User: The target is a barstar (barnase inhibitor) domain-containing protein from Streptomyces.

Target sequence: MSLDPQPLAPALEAAEAAGRTTVRLDLDGVRGKAELMRRCGDALRLPEWVGGNWDALADALRDLSWLPVPPGGGWLVAVTSWRGYADARPREWETLVEVLEEAVAFWRERGGGPELVVLLAEAGPSGPVAGAPPRTPRLKRRRG

Starting minibinder: DILYRILYKIFMKIYKKIYKIKFKKYLKKNGGKIDDAQRYRFRRKFRKKMMKIFREIYKKITQ

The two are predicted to dock like this:
Amino acid sequence: MSLDPQPLAPALEAAEAAGRTTVRLDLDGVRGKAELMRRCGDALRLPEWVGGNWDALADALRDLSWLPVPPGGGWLVAVTSWRGYADARPREWETLVEVLEEAVAFWRERGGGPELVVLLAEAGPSGPVAGAPPRTPRLKRRRG
Amino acid sequence: DILYRILYKIFMKIYKKIYKIKFKKYLKKNGGKIDDAQRYRFRRKFRKKMMKIFREIYKKITQ
Repeated sequence: MSLDPQPLAPALEAAEAAGRTTVRLDLDGVRGKAELMRRCGDALRLPEWVGGNWDALADALRDLSWLPVPPGGGWLVAVTSWRGYADARPREWETLVEVLEEAVAFWRERGGGPELVVLLAEAGPSGPVAGAPPRTPRLKRRRG
Repeated sequence: DILYRILYKIFMKIYKKIYKIKFKKYLKKNGGKIDDAQRYRFRRKFRKKMMKIFREIYKKITQ
């Protein structure tokens, strides 16, 4: 199933209620694979033996034994601020999405154990807010 | 299921041998160099094909 963007705060509350360990993967400012891999390593607390490549990331996501999981729980990977990277590196973004989707499928197919959930976080209410006028740009320009 | 685990172990030994052969051919076909995205996609496709075969074998044996 393709990943659809969803609001972050309700998803974090649902993950806590479901006993999931939350991993926040913030991609703000990420411009390429090397930085992406560093961010993934930090967010997932990857062991030193995990290389900075797609196969290594995929293998790590199918393991996750170093991350705590409450009884009956699992993991949530919340991917935030991802649009800049997706626009700048669409082929790499596609590969990352494939890696994440395959990992989700792996844990689901095992059955009876922890599950992995991945969230693509929507931009917060800083996007176009229906009904709310811009508060500052026009006024500042006219008076400044 | 103990039968599943035994068959999986045997299959995985065969899997690794076939992978080495197929990967060497893939690498040669691509001029001896591939990037890690190409390698990931090759491994993913190979795994999906082989696991489909394993599931078909297991189904036939257990029917």

Model: All structures and binding outcomes here are computed predictions, not measurements.

User: What does A37→I do in the binder's second helix?

Model: Predicted binding is improved. Alanine only grazes target W54 and T95, whereas isoleucine rests against both and reaches R91 and E92, probably filling spare room. This variant becomes the parent, the base for further edits.

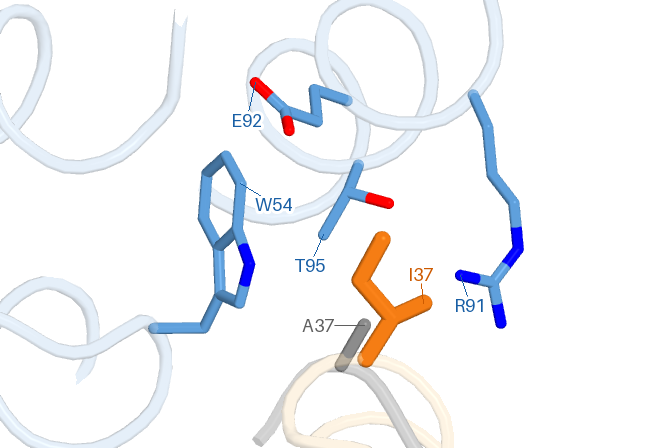
A37→I beside target W54, R91, E92 and T95, with the old side chain gray, the new one orange and target residues blue. These views use one predicted model apiece and draw its polar contacts as dashes; only those that persist from model to model count as bonds in the text.

User: What about D36→W with R47→S?

Model: Predicted binding is much weaker, and the binder cannot be placed reliably. In the parent, D36 forms a salt bridge with target K33, and R47 with target E102. Neither replacement is charged, but their effects cannot be separated.

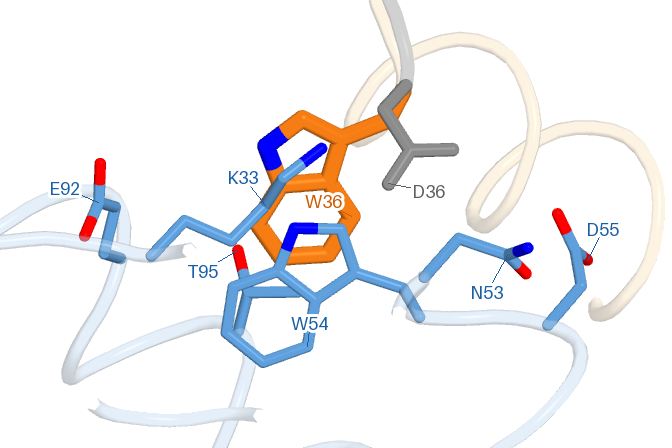
D36→W, overlaid on the parent's pose, with target K33, N53, W54, D55, E92 and T95.

User: And R43→W?

Model: Predicted affinity decreases sharply, again with an uncertain pose. Binder R43 pairs with target D55 and D59, an acidic patch that a bulky, neutral ring probably suits poorly.

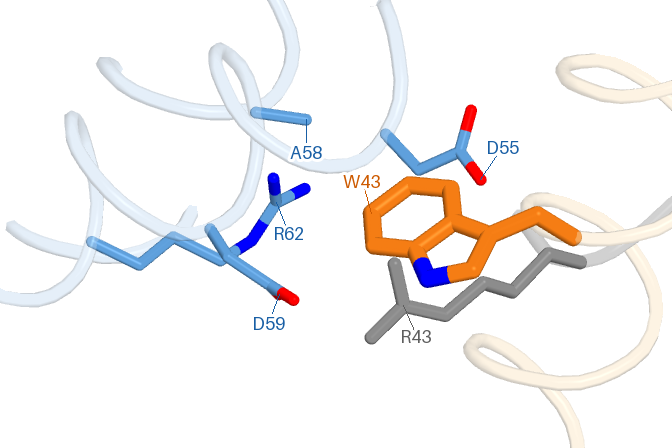
R43→W with target D55, A58, D59 and R62.

User: How does I37→L compare?

Model: It ranks far lower. Leucine keeps target T95 but loses W54, R91 and E92. Since the two side chains are isomers, the fit seems to depend on isoleucine's branching close to the backbone.

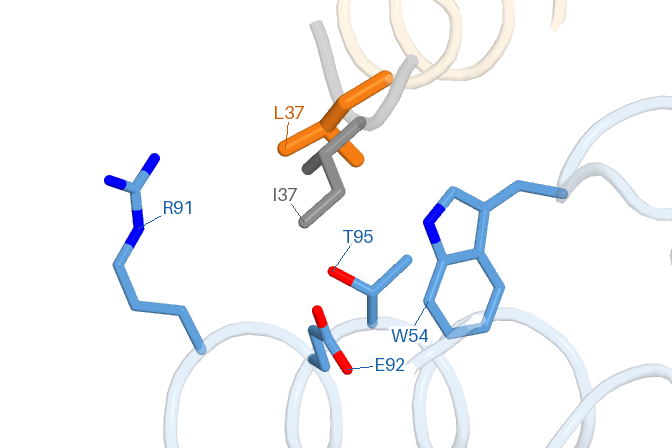
I37→L with target W54, R91, E92 and T95.

User: What happens with R47→F?

Model: Predicted affinity increases. Arginine pairs with target E102 but sits against the like charge of target R62. Phenylalanine gives up the salt bridge and keeps the R62 contact, presumably without the repulsion. In the binder's first helix, Y4 and Y8 also gain contact with target R110 and F106, respectively. This is the new parent.

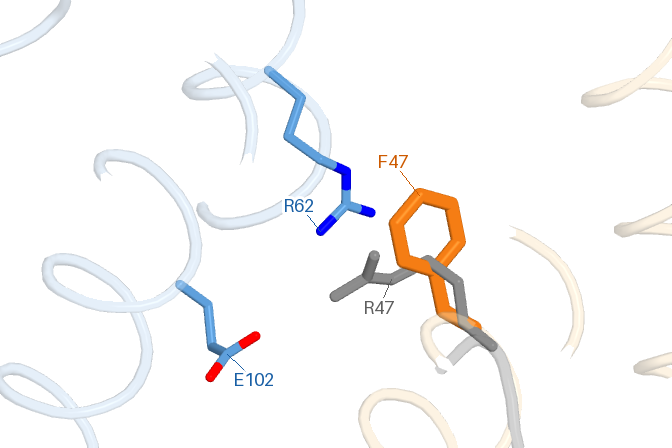
R47→F with target R62 and E102.

User: And Y40→F, in the second helix?

Model: Predicted binding is reduced. Both rings lie against target W54, T95 and V99, so the contacts do not explain the loss, though the edit points to a role for the hydroxyl.

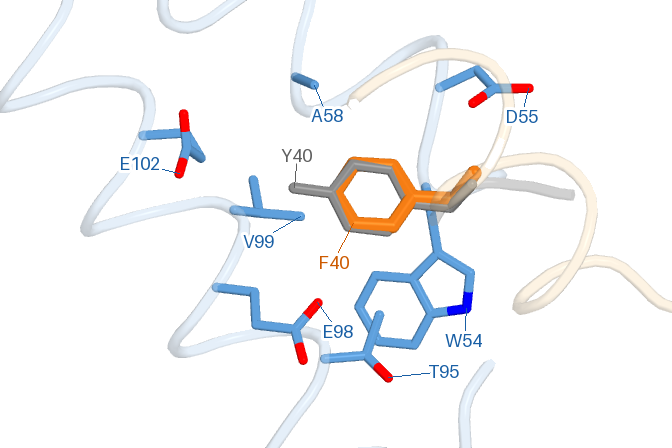
Y40→F with target W54, D55, A58, T95, E98, V99 and E102.

User: What does Y8→K do?

Model: It is predicted to impair binding severely. Tyrosine meets target F106, while lysine finds no lasting partner. A flexible, charged chain is probably a poor substitute for a ring against this aromatic residue.

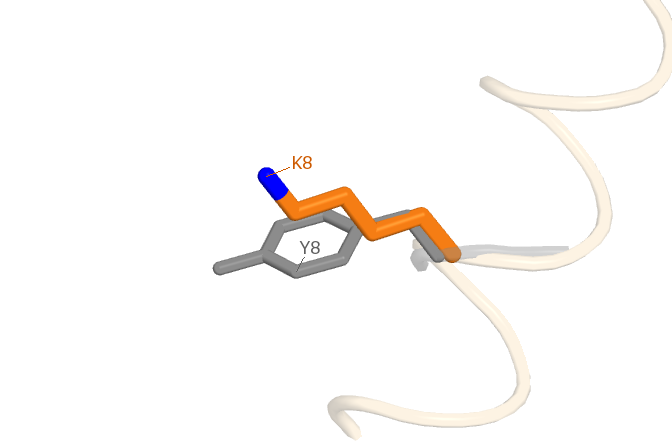
Y8→K, with the old binder overlaid on the new pose.

User: And R44→L, in the second helix?

Model: Predicted binding is essentially unchanged, so the parent stays. Arginine forms salt bridges with target E98 and E102, and leucine touches both without a charge. Either those bridges add little or the nonpolar contact compensates.

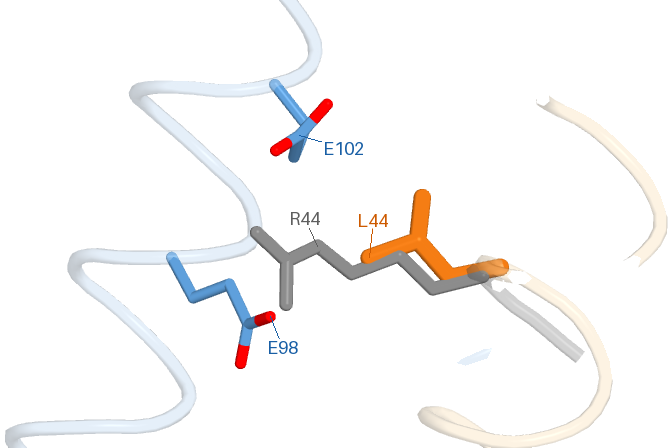
R44→L with target E98 and E102.

User: What about its neighbor, K45→R?

Model: The variant ranks about level with the parent and is not kept. Neither side chain engages the target consistently, and the charge stays the same.

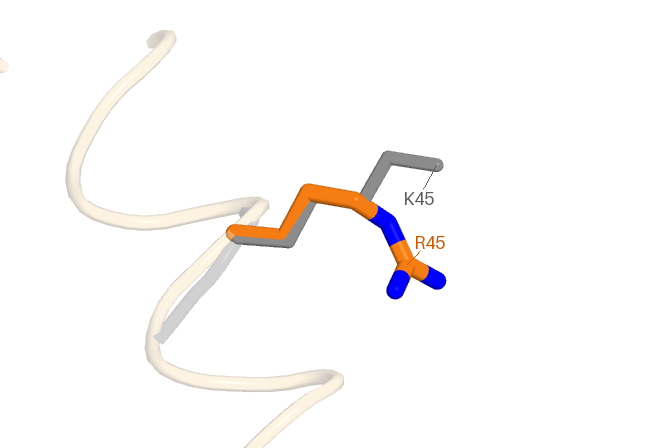
K45→R on the binder.

User: What about R5→D with R55→Y, one in each helix?

Model: Predicted binding is stronger. At binder position 5, a like charge near target R110 gives way to a salt bridge with it. At binder position 55, tyrosine loses arginine's salt bridge to target E109 but still touches that residue, and hydrogen-bonds to the R110 backbone. Either edit or both could be responsible, and both enter the parent.

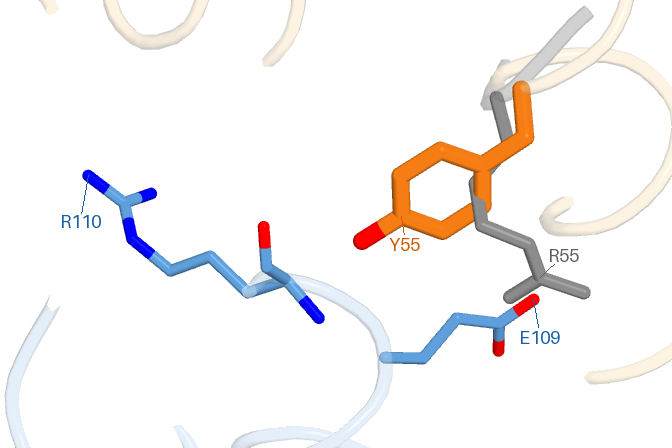
R55→Y with target E109 and R110.

User: How does Y8→I fare?

Model: It ranks lower. Isoleucine loses tyrosine's contact with target F106, although binder M12 now touches that residue. Together with the lysine result, this suggests that position 8 needs a ring's reach and flat face, beyond simple hydrophobicity.

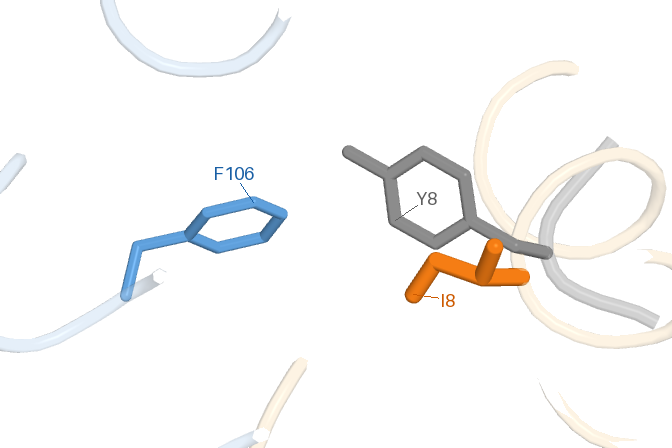
Y8→I with target F106.

User: And Y4→W with Y40→H?

Model: Predicted affinity decreases. Tryptophan keeps target R110 and adds F106. Histidine keeps target W54 and V99 and hydrogen-bonds to D55, but loses T95 and the hydrogen bond that this parent's Y40 makes to the V99 backbone. Those losses may matter, though neither edit is tested alone.

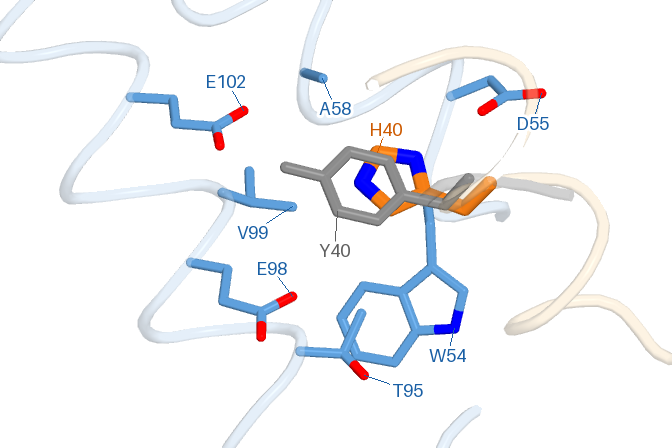
Y40→H with target W54, D55, A58, T95, E98, V99 and E102.

User: What does Y40→W do by itself?

Model: Predicted binding is weaker. Tryptophan keeps target W54, T95 and V99, adds A58 and E102, and hydrogen-bonds to E98 instead of the V99 backbone. Broader contact does not help, which suggests that the site favors tyrosine's particular shape and hydroxyl placement.

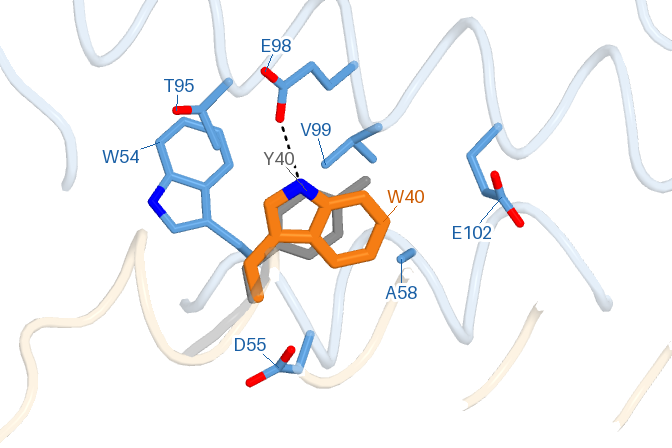
Y40→W with target W54, D55, A58, T95, E98, V99 and E102.

User: What about D35→N with D36→Y?

Model: The variant ranks far lower, and no dependable pose emerges. In the parent, D35 in the binder's loop pairs with target R91, and D36 with target K33. Removing both charges while adding bulk may undo that anchoring, but the blame cannot be divided.

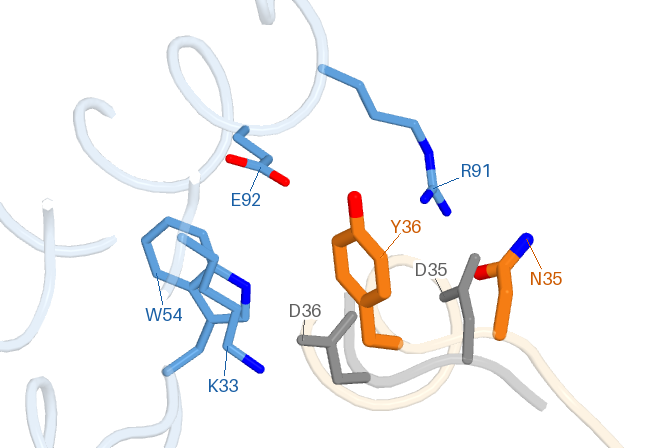
D35→N and D36→Y, overlaid on the parent's pose, with target K33, W54, R91 and E92.

User: And F47→H?

Model: Predicted binding is greatly reduced. Phenylalanine lies against target R62 and F106 in this parent, while the smaller, more polar histidine holds neither. Binder Y4, D5 and Y8 lose their contacts too, so F47 may help seat the first helix.

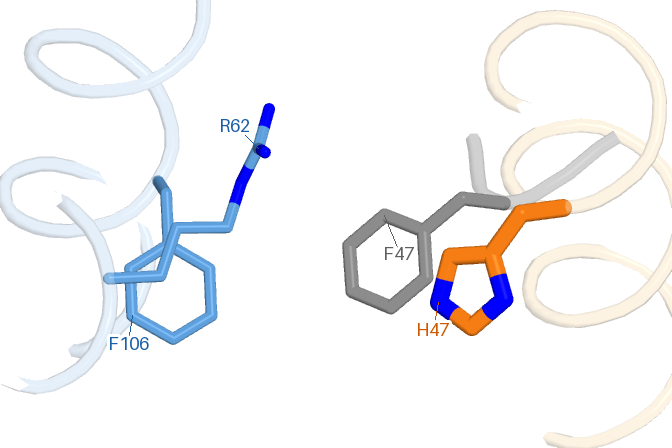
F47→H with target R62 and F106.

User: What happens with D5→K and R43→K?

Model: The pair is predicted to impair binding. K5 loses the salt bridge to target R110 and only brushes it. K43 still pairs with target D59 and touches D55, but no longer forms a salt bridge with the latter. Either loss could account for the result.

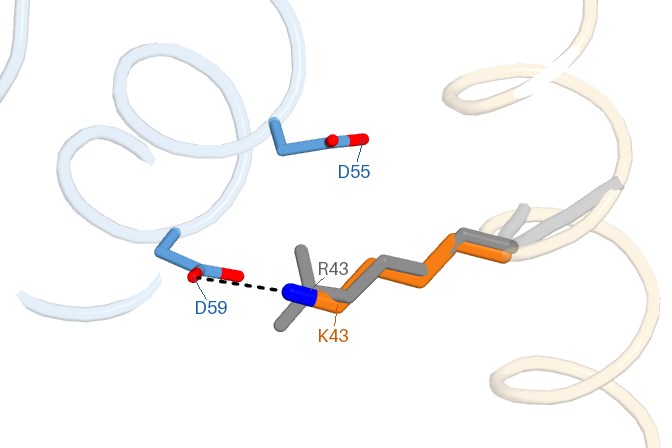
R43→K with target D55 and D59.

User: And D36→E?

Model: Predicted affinity stays about the same, and the edit is not kept. Glutamate preserves the salt bridge to target K33 and the contact with W54, adding an N53 contact and a hydrogen bond to the W54 backbone. Either acid appears to serve.

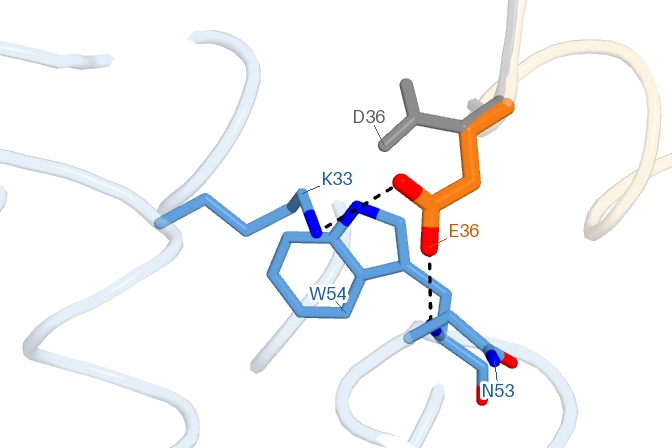
D36→E with target K33, N53 and W54.

User: Which design is best overall?

Model: It is the parent carrying R5→D, A37→I, R47→F and R55→Y. It ranks far higher than the start, and its interface is predicted with confidence.

Final sequence: DILYDILYKIFMKIYKKIYKIKFKKYLKKNGGKIDDIQRYRFRRKFFKKMMKIFYEIYKKITQ

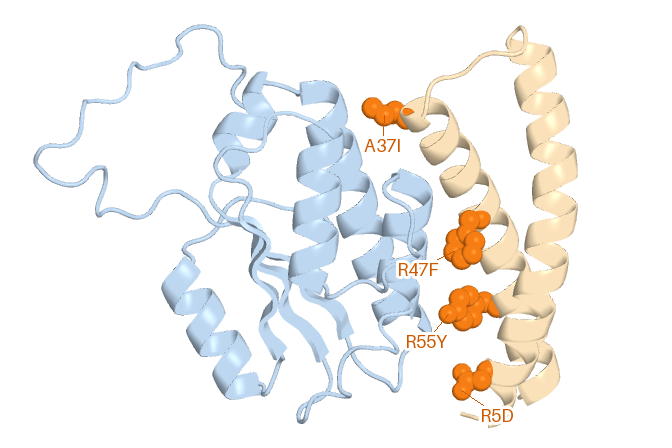
The final complex, with the target pale blue, the binder pale orange and side chains that differ from the start as orange spheres.

User: What does this target want from a binder?

Model: The predictions favor closely fitting side chains surrounded by complementary charges. The binder's second helix carries most of the interface, with isoleucine at 37 against target W54 and T95, tyrosine at 40 against W54, T95 and V99, and phenylalanine at 47 against R62 and F106. From the first helix, tyrosine at 8 also meets target F106.

Around these, the predictions favor arginine at binder position 43, facing target D55 and D59. They also favor acids at 35, 36 and 5, facing target R91, K33 and R110, and tyrosine at 55 beside target E109, though the support for these comes from paired edits. Binder R39, R41 and K48 form further salt bridges to target acids but are untested. Positions 44 and 45 tolerate the edits tried, as does 36 when it stays acidic.

The predictions argue against leucine at 37, other rings at 40, tryptophan at 43, histidine at 47 and lysine or isoleucine at 8. Less certainly, they also disfavor bulky neutral residues at 36 and positive charge at 5 or 47, beside the target's arginines.